# Changing an antibody against diadenosine hexaphosphate hydrolase

The starting design is an antibody Fv that sits against diadenosine hexaphosphate hydrolase from Bacillales. Its CDR-H3 loop lies across the target's strands, while its light chain meets a helix and loops rich in glutamate.

Target sequence: MRESKVWLAAGGIVVKGNEVLVVKKTYGGLKGKWSFPAGFVEPNETVDEAAVREVLEETGIVARVRQVAALRTGVIRKEISDNMIVFLMDYVEGDPQPQEGEIEIATFMPINDLLTDPLATEYIQIILPHIPTMSSYLVGESYVPDPIFGYSSYKIFT

Starting design: VH: EVQLVESGGGLVQPGGSLRLSCAASGFNIFFHSMHWVRQAPGKGLEWVASIGPFQEYISYADSVKGRFTISADTSKNTAYLQMNSLRAEDTAVYYCARGTGGGSVGVSSPTGLAYWGQGTLVTVSS VL: DIQMTQSPSSLSASVGDRVTITCRASQSIFSRVAWYQQKPGKAPKLLIYSTSILQSGVPSRFSGSRSGTDFTLTISSLQPEDFATYYCQQSRSYTPLTFGQGTKVEIK

Here is the predicted structure of the unmutated complex.
């Protein structure tokens, strides 16, 4: 079977009041910088479910998807199509507890502080200004498609 | 087709050194995590070392830390395990393995060692 | 490091039996467990990752489940080719990927 070079990830922006959940990774080009929790989508879940799972695993926070917030798409070394859907999410419960080994810090920070923080990644600084005034758009609903297609889960965001 | 081939095993005296190689084909090692797992005769599996995608994460089992070094050469599509100060308890079949998914910047991947080589035997005895 | 305590160390079973193997993590690892089958003289074979996702080509008689930090591999109806040693593994990214001690499944 041929290995895919088209990848899909999901990330989450968890809003709690005027703050958003951010992490500092222990590795890579984002080491020591604020970013959002994110991970690859697995075969048994939808992209919004992956965002919920990754937020929980990386930070201990339970959150609910509100809508799509952004798409990050790029091509790595002219070889990999790297795609990530980022969801706007509402805080439900928990206190930040960084995932051992992967996450150095997990915390809620005011959006306004992150906009000028030299340690915030350019990526999140591009997205964050839109969050406070984001209209309700690309909101998900579950559907039951024709059984002949065999979907066990099916959602449309409009 | 994904394939991993280990080489470099052999007989070595205590205190000696060996370098194991894991030649990869069917994928680009730069985008994946690579791992070494060993199995002493009649014993279970023991994780030894990992090198992450983009070579940005390296981790070792406590039993080998300070003595073993994992590395990769993307131009040769090959991972390595440099083993120094070898001890009798390092005697094992050494496997190289790759995870199920690739790496993306700031993104956790699903794990599980989906691809394995056939192993190379390292014997440490006087 | 996260310890994976696997039980039993061995078991005897007959073809057609339901077999259950358990692995306990020393701390929460969410669903990040993989299961492997190994036959003598062969490399391990991935059966299941992320607790319950079957690797391609693995028969549906294999399944995995989780309750807290307890993880279970189940073979619903043991076949002759399933006599092997089975290992669980802690598989959280960017952490040491420690294995359980193994469970040898033998013919009764």

All structures and binding changes here are computational predictions, not experimental observations. Numbering runs sequentially along each chain. Antibody residues are marked heavy or light, and unmarked residues belong to the target.

At the start, heavy Phe31 rests against Trp7, Ile76, Glu79 and Ile80, and heavy Val107 against Ala9 and Ala38 through Phe40. Heavy Arg98 and light Arg32 supply salt bridges.

## Light Phe30Thr, Arg32Tyr and Ser52Ala

What comes of changing CDR-L1 and CDR-L2 together?

The variant scores far below the starting design. It cannot be placed reliably, so its contacts are unknown. Previously, light Phe30 lay against Leu56 and Glu57, light Arg32 paired with Glu42 and Glu57, and light Ser52 grazed Asn44. Removing both a ring and a positive charge from this acidic patch plausibly does the damage.

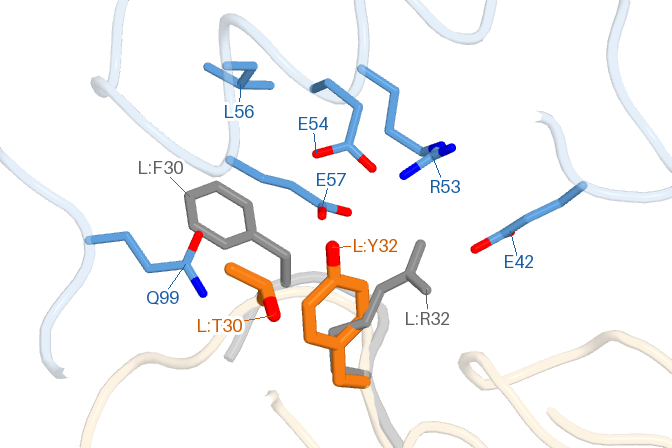
Light Arg32Tyr and Phe30Thr, overlaid on the earlier pose near Glu42, Leu56 and Glu57, with old side chains gray, new ones orange and target residues blue. Throughout, dashed lines are the polar contacts of just the one model drawn; the discussion ignores those that don't recur across predictions.

## Heavy Gly102Met, light Phe30Tyr and light Tyr94Asn

How do two larger side chains and a smaller one fare?

They bring a large predicted loss. Heavy Met102 presses on Trp7 and Phe40, which glycine only brushed, and light Tyr30 keeps the helix contacts. Light Asn94 gives up tyrosine's packing against Tyr27 and Glu102. That loss and the added CDR-H3 bulk are both possible causes.

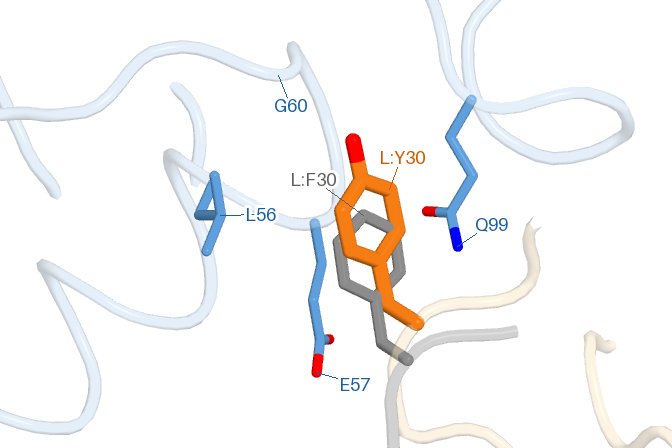
Light Phe30Tyr beside Leu56 and Glu57.

## Heavy Gly102Tyr

Does a ring suit this CDR-H3 position?

The variant is a poorer predicted binder than the start. Tyrosine adds packing against Trp7 and Phe40, so the contacts do not explain the result. With methionine also appearing in a losing variant, the loop may depend on glycine's backbone freedom.

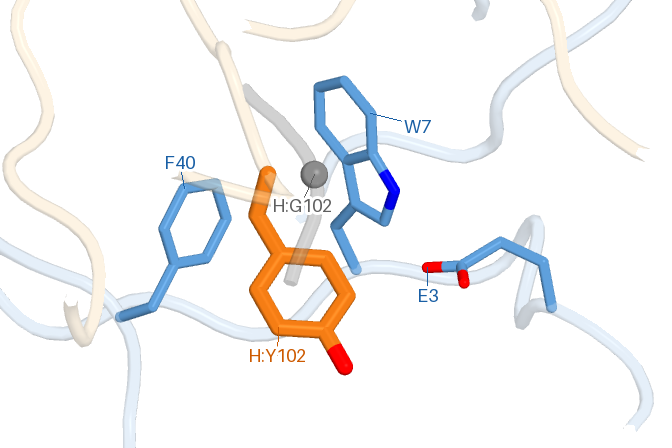
Heavy Gly102Tyr beside Trp7 and Phe40.

## Heavy Glu56Gln and Ser104Tyr

What if CDR-H2 loses a charge and CDR-H3 takes a ring?

The pair scores below the start. Heavy Gln56 touches Gly28 as glutamate did. Heavy Tyr104 lies against Trp7, Phe40 and Asp82 but lacks serine's hydrogen bonds to Arg72 and Asp82, perhaps a poor trade in a charged spot.

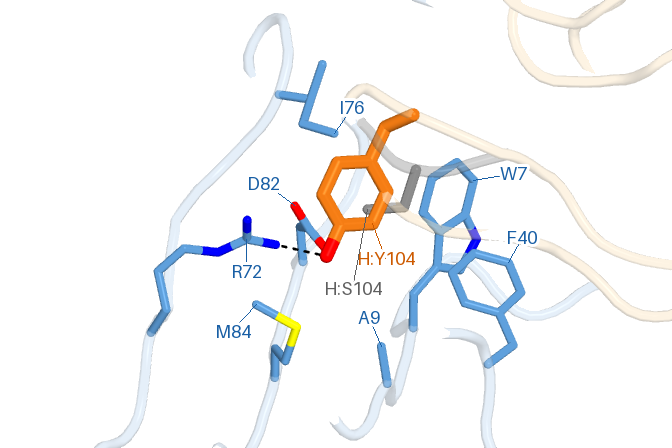
Heavy Ser104Tyr among Trp7, Phe40, Arg72 and Asp82.

## Light Ser93Gly

Does this CDR-L3 side chain matter?

Predicted binding is about level, and serine stays. Either residue only skims Glu102. Light Gln27 loses its hydrogen bond to Glu100, apparently at little cost.

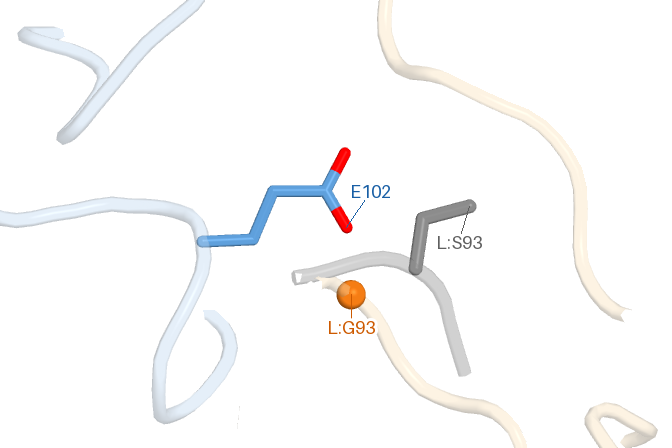
Light Ser93Gly near Glu102.

## Heavy Glu56Asp

What does shortening the CDR-H2 acid do?

It gives a predicted gain and is carried forward. Aspartate keeps the Gly28 contact and adds a hydrogen bond to the Gly29 backbone, while CDR-L3 gains bonds to Gln99 and Glu102. The shorter side chain may position its carboxylate better against this glycine-rich loop.

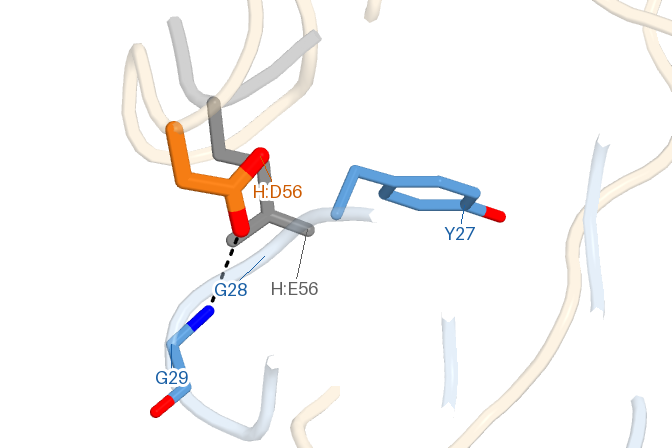
Heavy Glu56Asp beside Gly28 and Gly29.

## Heavy Arg98Met, heavy Gly106Met and light Gln27Lys

How do two CDR-H3 methionines and a CDR-L1 lysine compare?

They score far below the best design so far. Light Lys27 turns a hydrogen bond to Glu100 into a salt bridge, and heavy Met106 reaches Tyr123. However, heavy Met98 loses the Glu3 salt bridge, and heavy Ser104 lets go of Phe40, Arg72 and Asp82. The missing charge, a disturbed loop or both could be responsible.

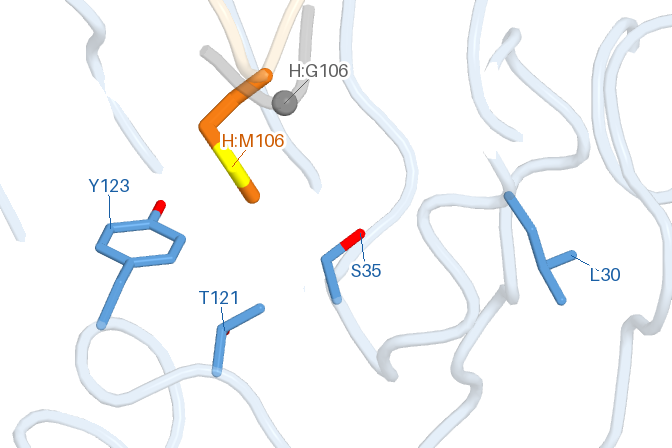
Heavy Gly106Met near Leu30 and Tyr123.

## Light Arg92Tyr and Tyr94Arg

What happens when arginine and tyrosine trade places in CDR-L3?

The variant is a better predicted binder, and both changes are kept. Light Arg94 preserves the contacts with Tyr27 and Glu102 and adds a salt bridge to the latter. Light Tyr92 still holds Gln99, though arginine's bond to the Glu57 backbone goes. The positive charge seems better placed, but neither change is tested alone.

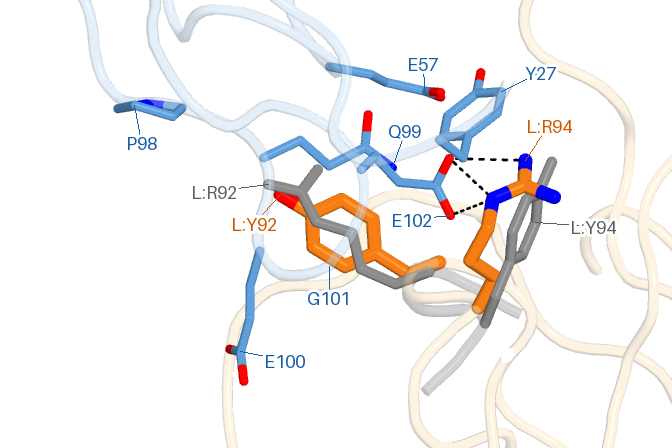
Light Arg92Tyr and Tyr94Arg near Tyr27, Gln99 and Glu102.

## Heavy His32Tyr, Tyr57Asp and Ser108Pro

What follows from one change in each heavy-chain CDR?

The result is a predicted loss. Heavy Tyr32 gains a hydrogen bond to Glu3, and heavy Asp57 stays against Tyr27 while pairing with Lys31. Heavy Pro108 meets Tyr27 and Phe40 but forfeits serine's bonds to Lys25, Tyr27, Ala38 and Glu58, which may outweigh those additions.

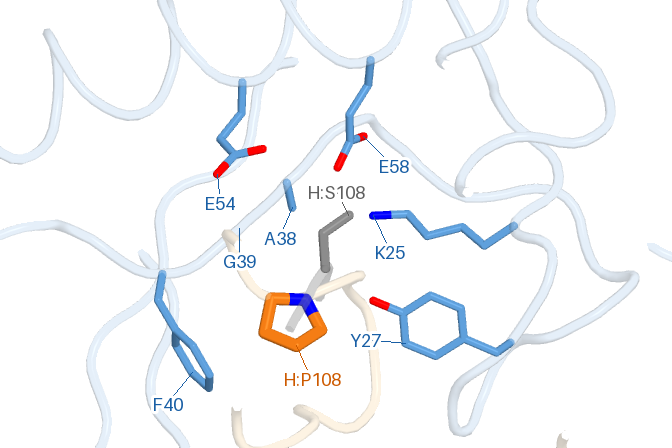
Heavy Ser108Pro among Tyr27, Ala38, Phe40 and Glu58.

## Heavy Ser108Pro

How does the proline fare alone?

It scores below the best design so far. Packing against Lys25 and Tyr27 replaces serine's hydrogen bonds. Proline has neither a hydroxyl nor a backbone NH, which probably makes it a poor match for this polar site.

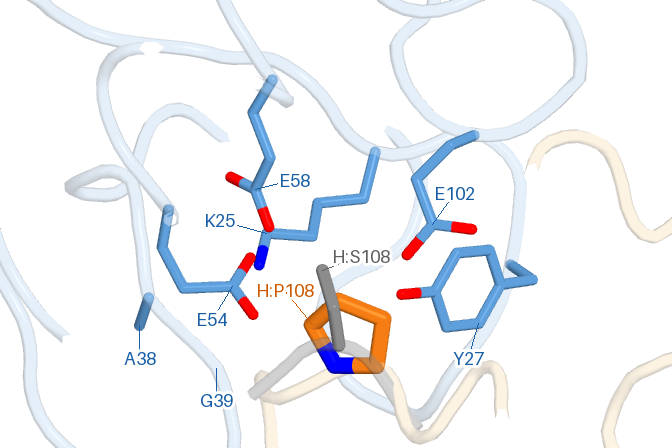
Heavy Ser108Pro near Lys25, Tyr27 and Glu58.

## Heavy Gly101Gln, Val105Pro and Gly106Asp

What if CDR-H3 gives up two glycines and takes a proline?

This variant scores above the best design so far, and all three changes carry forward. Heavy Gln101 newly reaches Phe40. Heavy Pro105 exchanges valine's Leu30 contact for a backbone bond to Gly29. Heavy Asp106, where glycine made only glancing contact, meets Leu30, bonds to Lys25 through its backbone and pairs with Arg72, despite nearby Asp82. Heavy Ser104 loses its hydrogen bonds, so these seem dispensable here. A stiffer loop may help, but the credit cannot be divided.

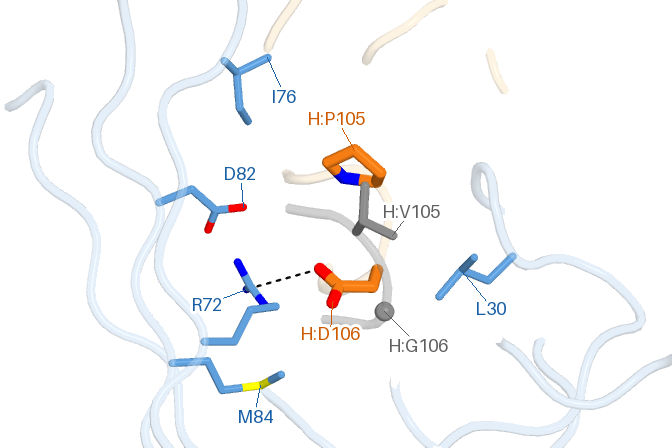
Heavy Gly106Asp and Val105Pro near Leu30, Arg72 and Asp82.

## Heavy Arg98His, Gln101Phe and Asp106Glu

How does the revised loop take these replacements?

It becomes a poorer predicted binder. Heavy Glu106 retains the Arg72 salt bridge, but heavy His98 holds Glu3 by just a hydrogen bond, and heavy Phe101 leaves Phe40. Either weakened contact could account for the drop.

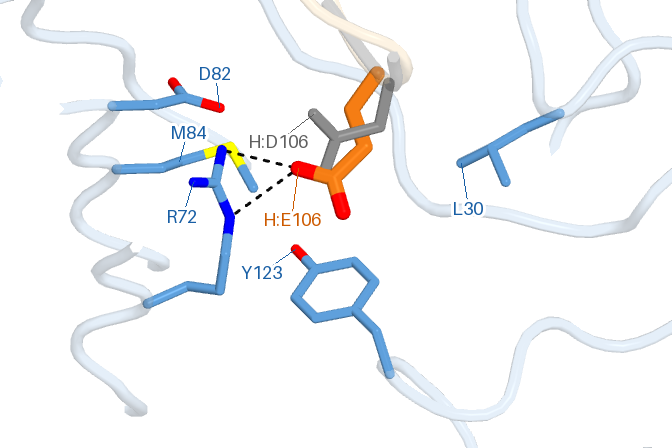
Heavy Asp106Glu near Leu30, Arg72 and Asp82.

## Heavy Asp106Gly

What does restoring this glycine do?

The variant scores about the same, so aspartate remains. The Arg72 salt bridge disappears along with the likely repulsion from Asp82, while glycine's backbone bonds to Lys25 and Gly28. These effects may cancel, suggesting that the earlier gain does not hinge on aspartate.

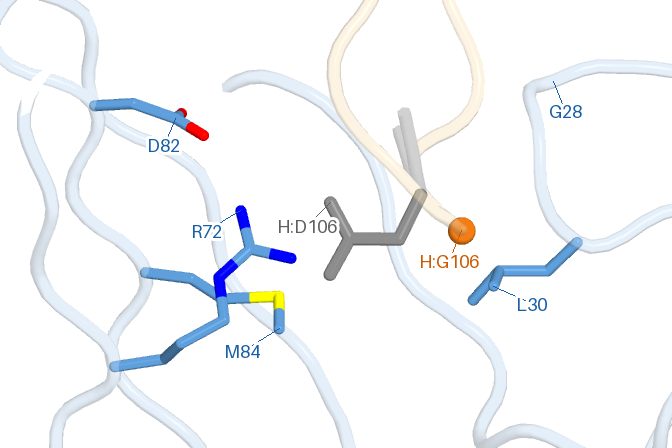
Heavy Asp106Gly near Gly28, Arg72 and Asp82.

## Heavy Arg98Tyr, light Phe30Ile and light Tyr92Phe

Does a less polar set of side chains suit these loops?

The predicted loss is large. Heavy Tyr98 touches and hydrogen-bonds to Glu3 without a salt bridge, and light Ile30 falls away from Leu56 and Glu57. Light Phe92 keeps the Gln99 contacts and adds Glu57, making the other two changes likelier causes.

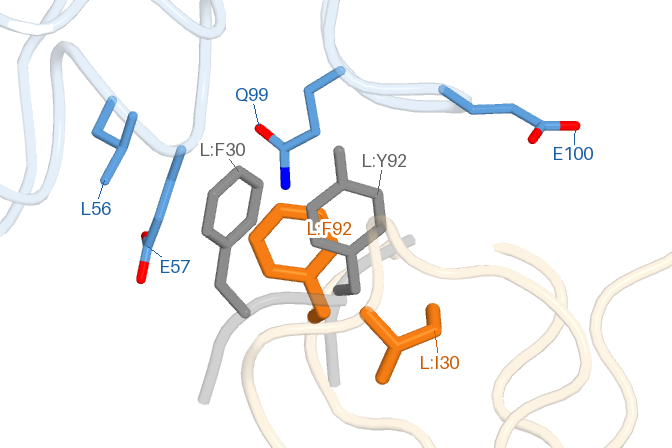
Light Tyr92Phe and Phe30Ile near Leu56, Glu57 and Gln99.

## Heavy Gly102Ala and light Arg94Thr

What about a methyl group in CDR-H3 and a shorter side chain in CDR-L3?

Together they score below the best design so far. Heavy Ala102 settles against Trp7. Light Thr94 hydrogen-bonds to Glu102 but loses the salt bridge and the Tyr27 packing. Those losses, or reduced freedom in CDR-H3, may explain the result.

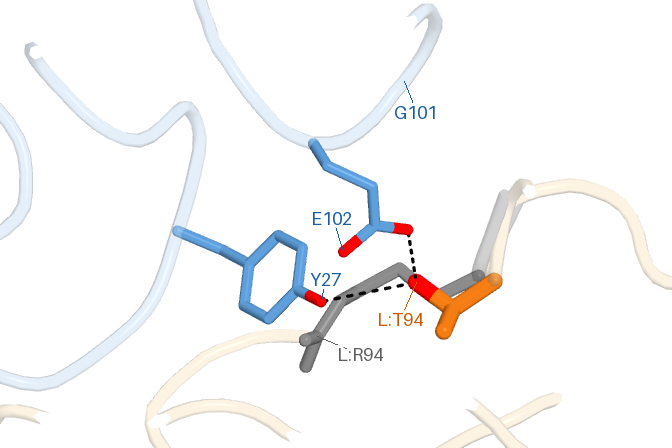
Light Arg94Thr beside Tyr27 and Glu102.

## Light Tyr49Gly

What is the effect of removing this framework ring?

Predicted binding hardly moves, and tyrosine is retained. The ring only brushes Pro43 and glycine makes no lasting contact, so the position seems peripheral.

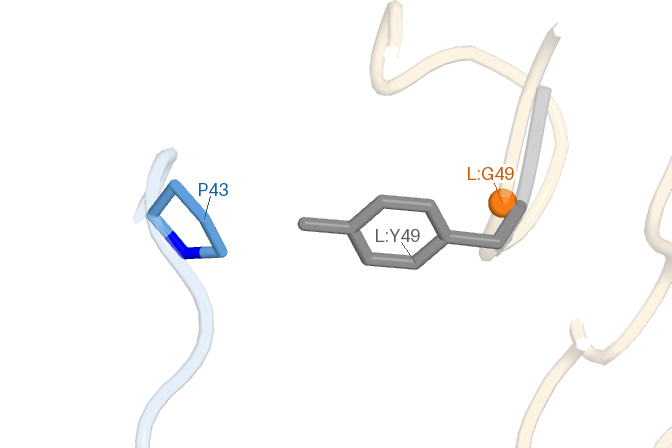
Light Tyr49Gly near Pro43.

## Heavy Ser104Asp, light Phe30Tyr and light Tyr92Phe

How does another CDR-H3 acid fare alongside two aromatic swaps?

The variant roughly ties with the best design so far and is not adopted. Heavy Asp104 forms a salt bridge with Arg72, close to Asp82, while heavy Asp106 loses its own, so one acid appears to replace the other. Both light-chain rings keep their contacts.

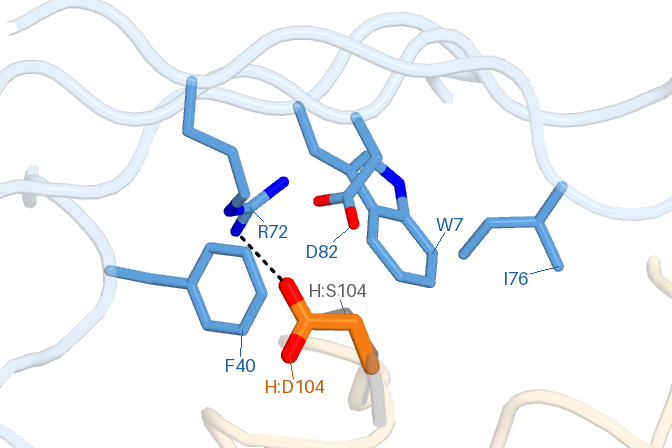
Heavy Ser104Asp beside Arg72 and Asp82.

## The final design

The best design overall carries heavy Glu56Asp, Gly101Gln, Val105Pro and Gly106Asp, with light Arg92Tyr and Tyr94Arg. It scores far above the start, and its interface is predicted with confidence.

Final sequence: VH: EVQLVESGGGLVQPGGSLRLSCAASGFNIFFHSMHWVRQAPGKGLEWVASIGPFQDYISYADSVKGRFTISADTSKNTAYLQMNSLRAEDTAVYYCARGTQGGSPDVSSPTGLAYWGQGTLVTVSS VL: DIQMTQSPSSLSASVGDRVTITCRASQSIFSRVAWYQQKPGKAPKLLIYSTSILQSGVPSRFSGSRSGTDFTLTISSLQPEDFATYYCQQSYSRTPLTFGQGTKVEIK

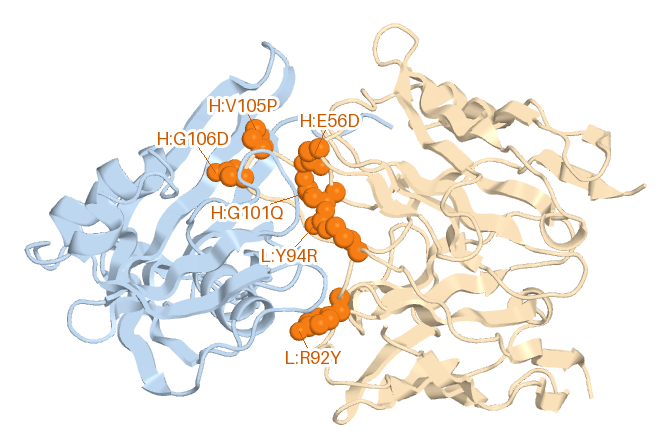
The final complex, with the target pale blue, the antibody pale orange and changed side chains as orange spheres.

## What this target wants

The predictions favor positive charges facing the target's glutamates: heavy Arg98 at Glu3, light Arg32 at Glu42 and Glu57, and light Arg94 at Glu102. They also favor aromatic rings at light 30, against Leu56 and Glu57, and light 92, against Gln99. These preferences are inferred from combined changes. Heavy Phe31 and Val107 provide broad nonpolar packing, though neither is varied.

Single changes support a short acid at heavy 56, glycine over tyrosine at heavy 102 and serine over proline at heavy 108. Heavy Gln101, Pro105 and Asp106 are favored as a group, with glycine about as good at heavy 106.

The predictions argue against removing those arginines, dropping the ring at light 30 or adding bulk at heavy 102 and 104, even when a larger side chain touches more of the target.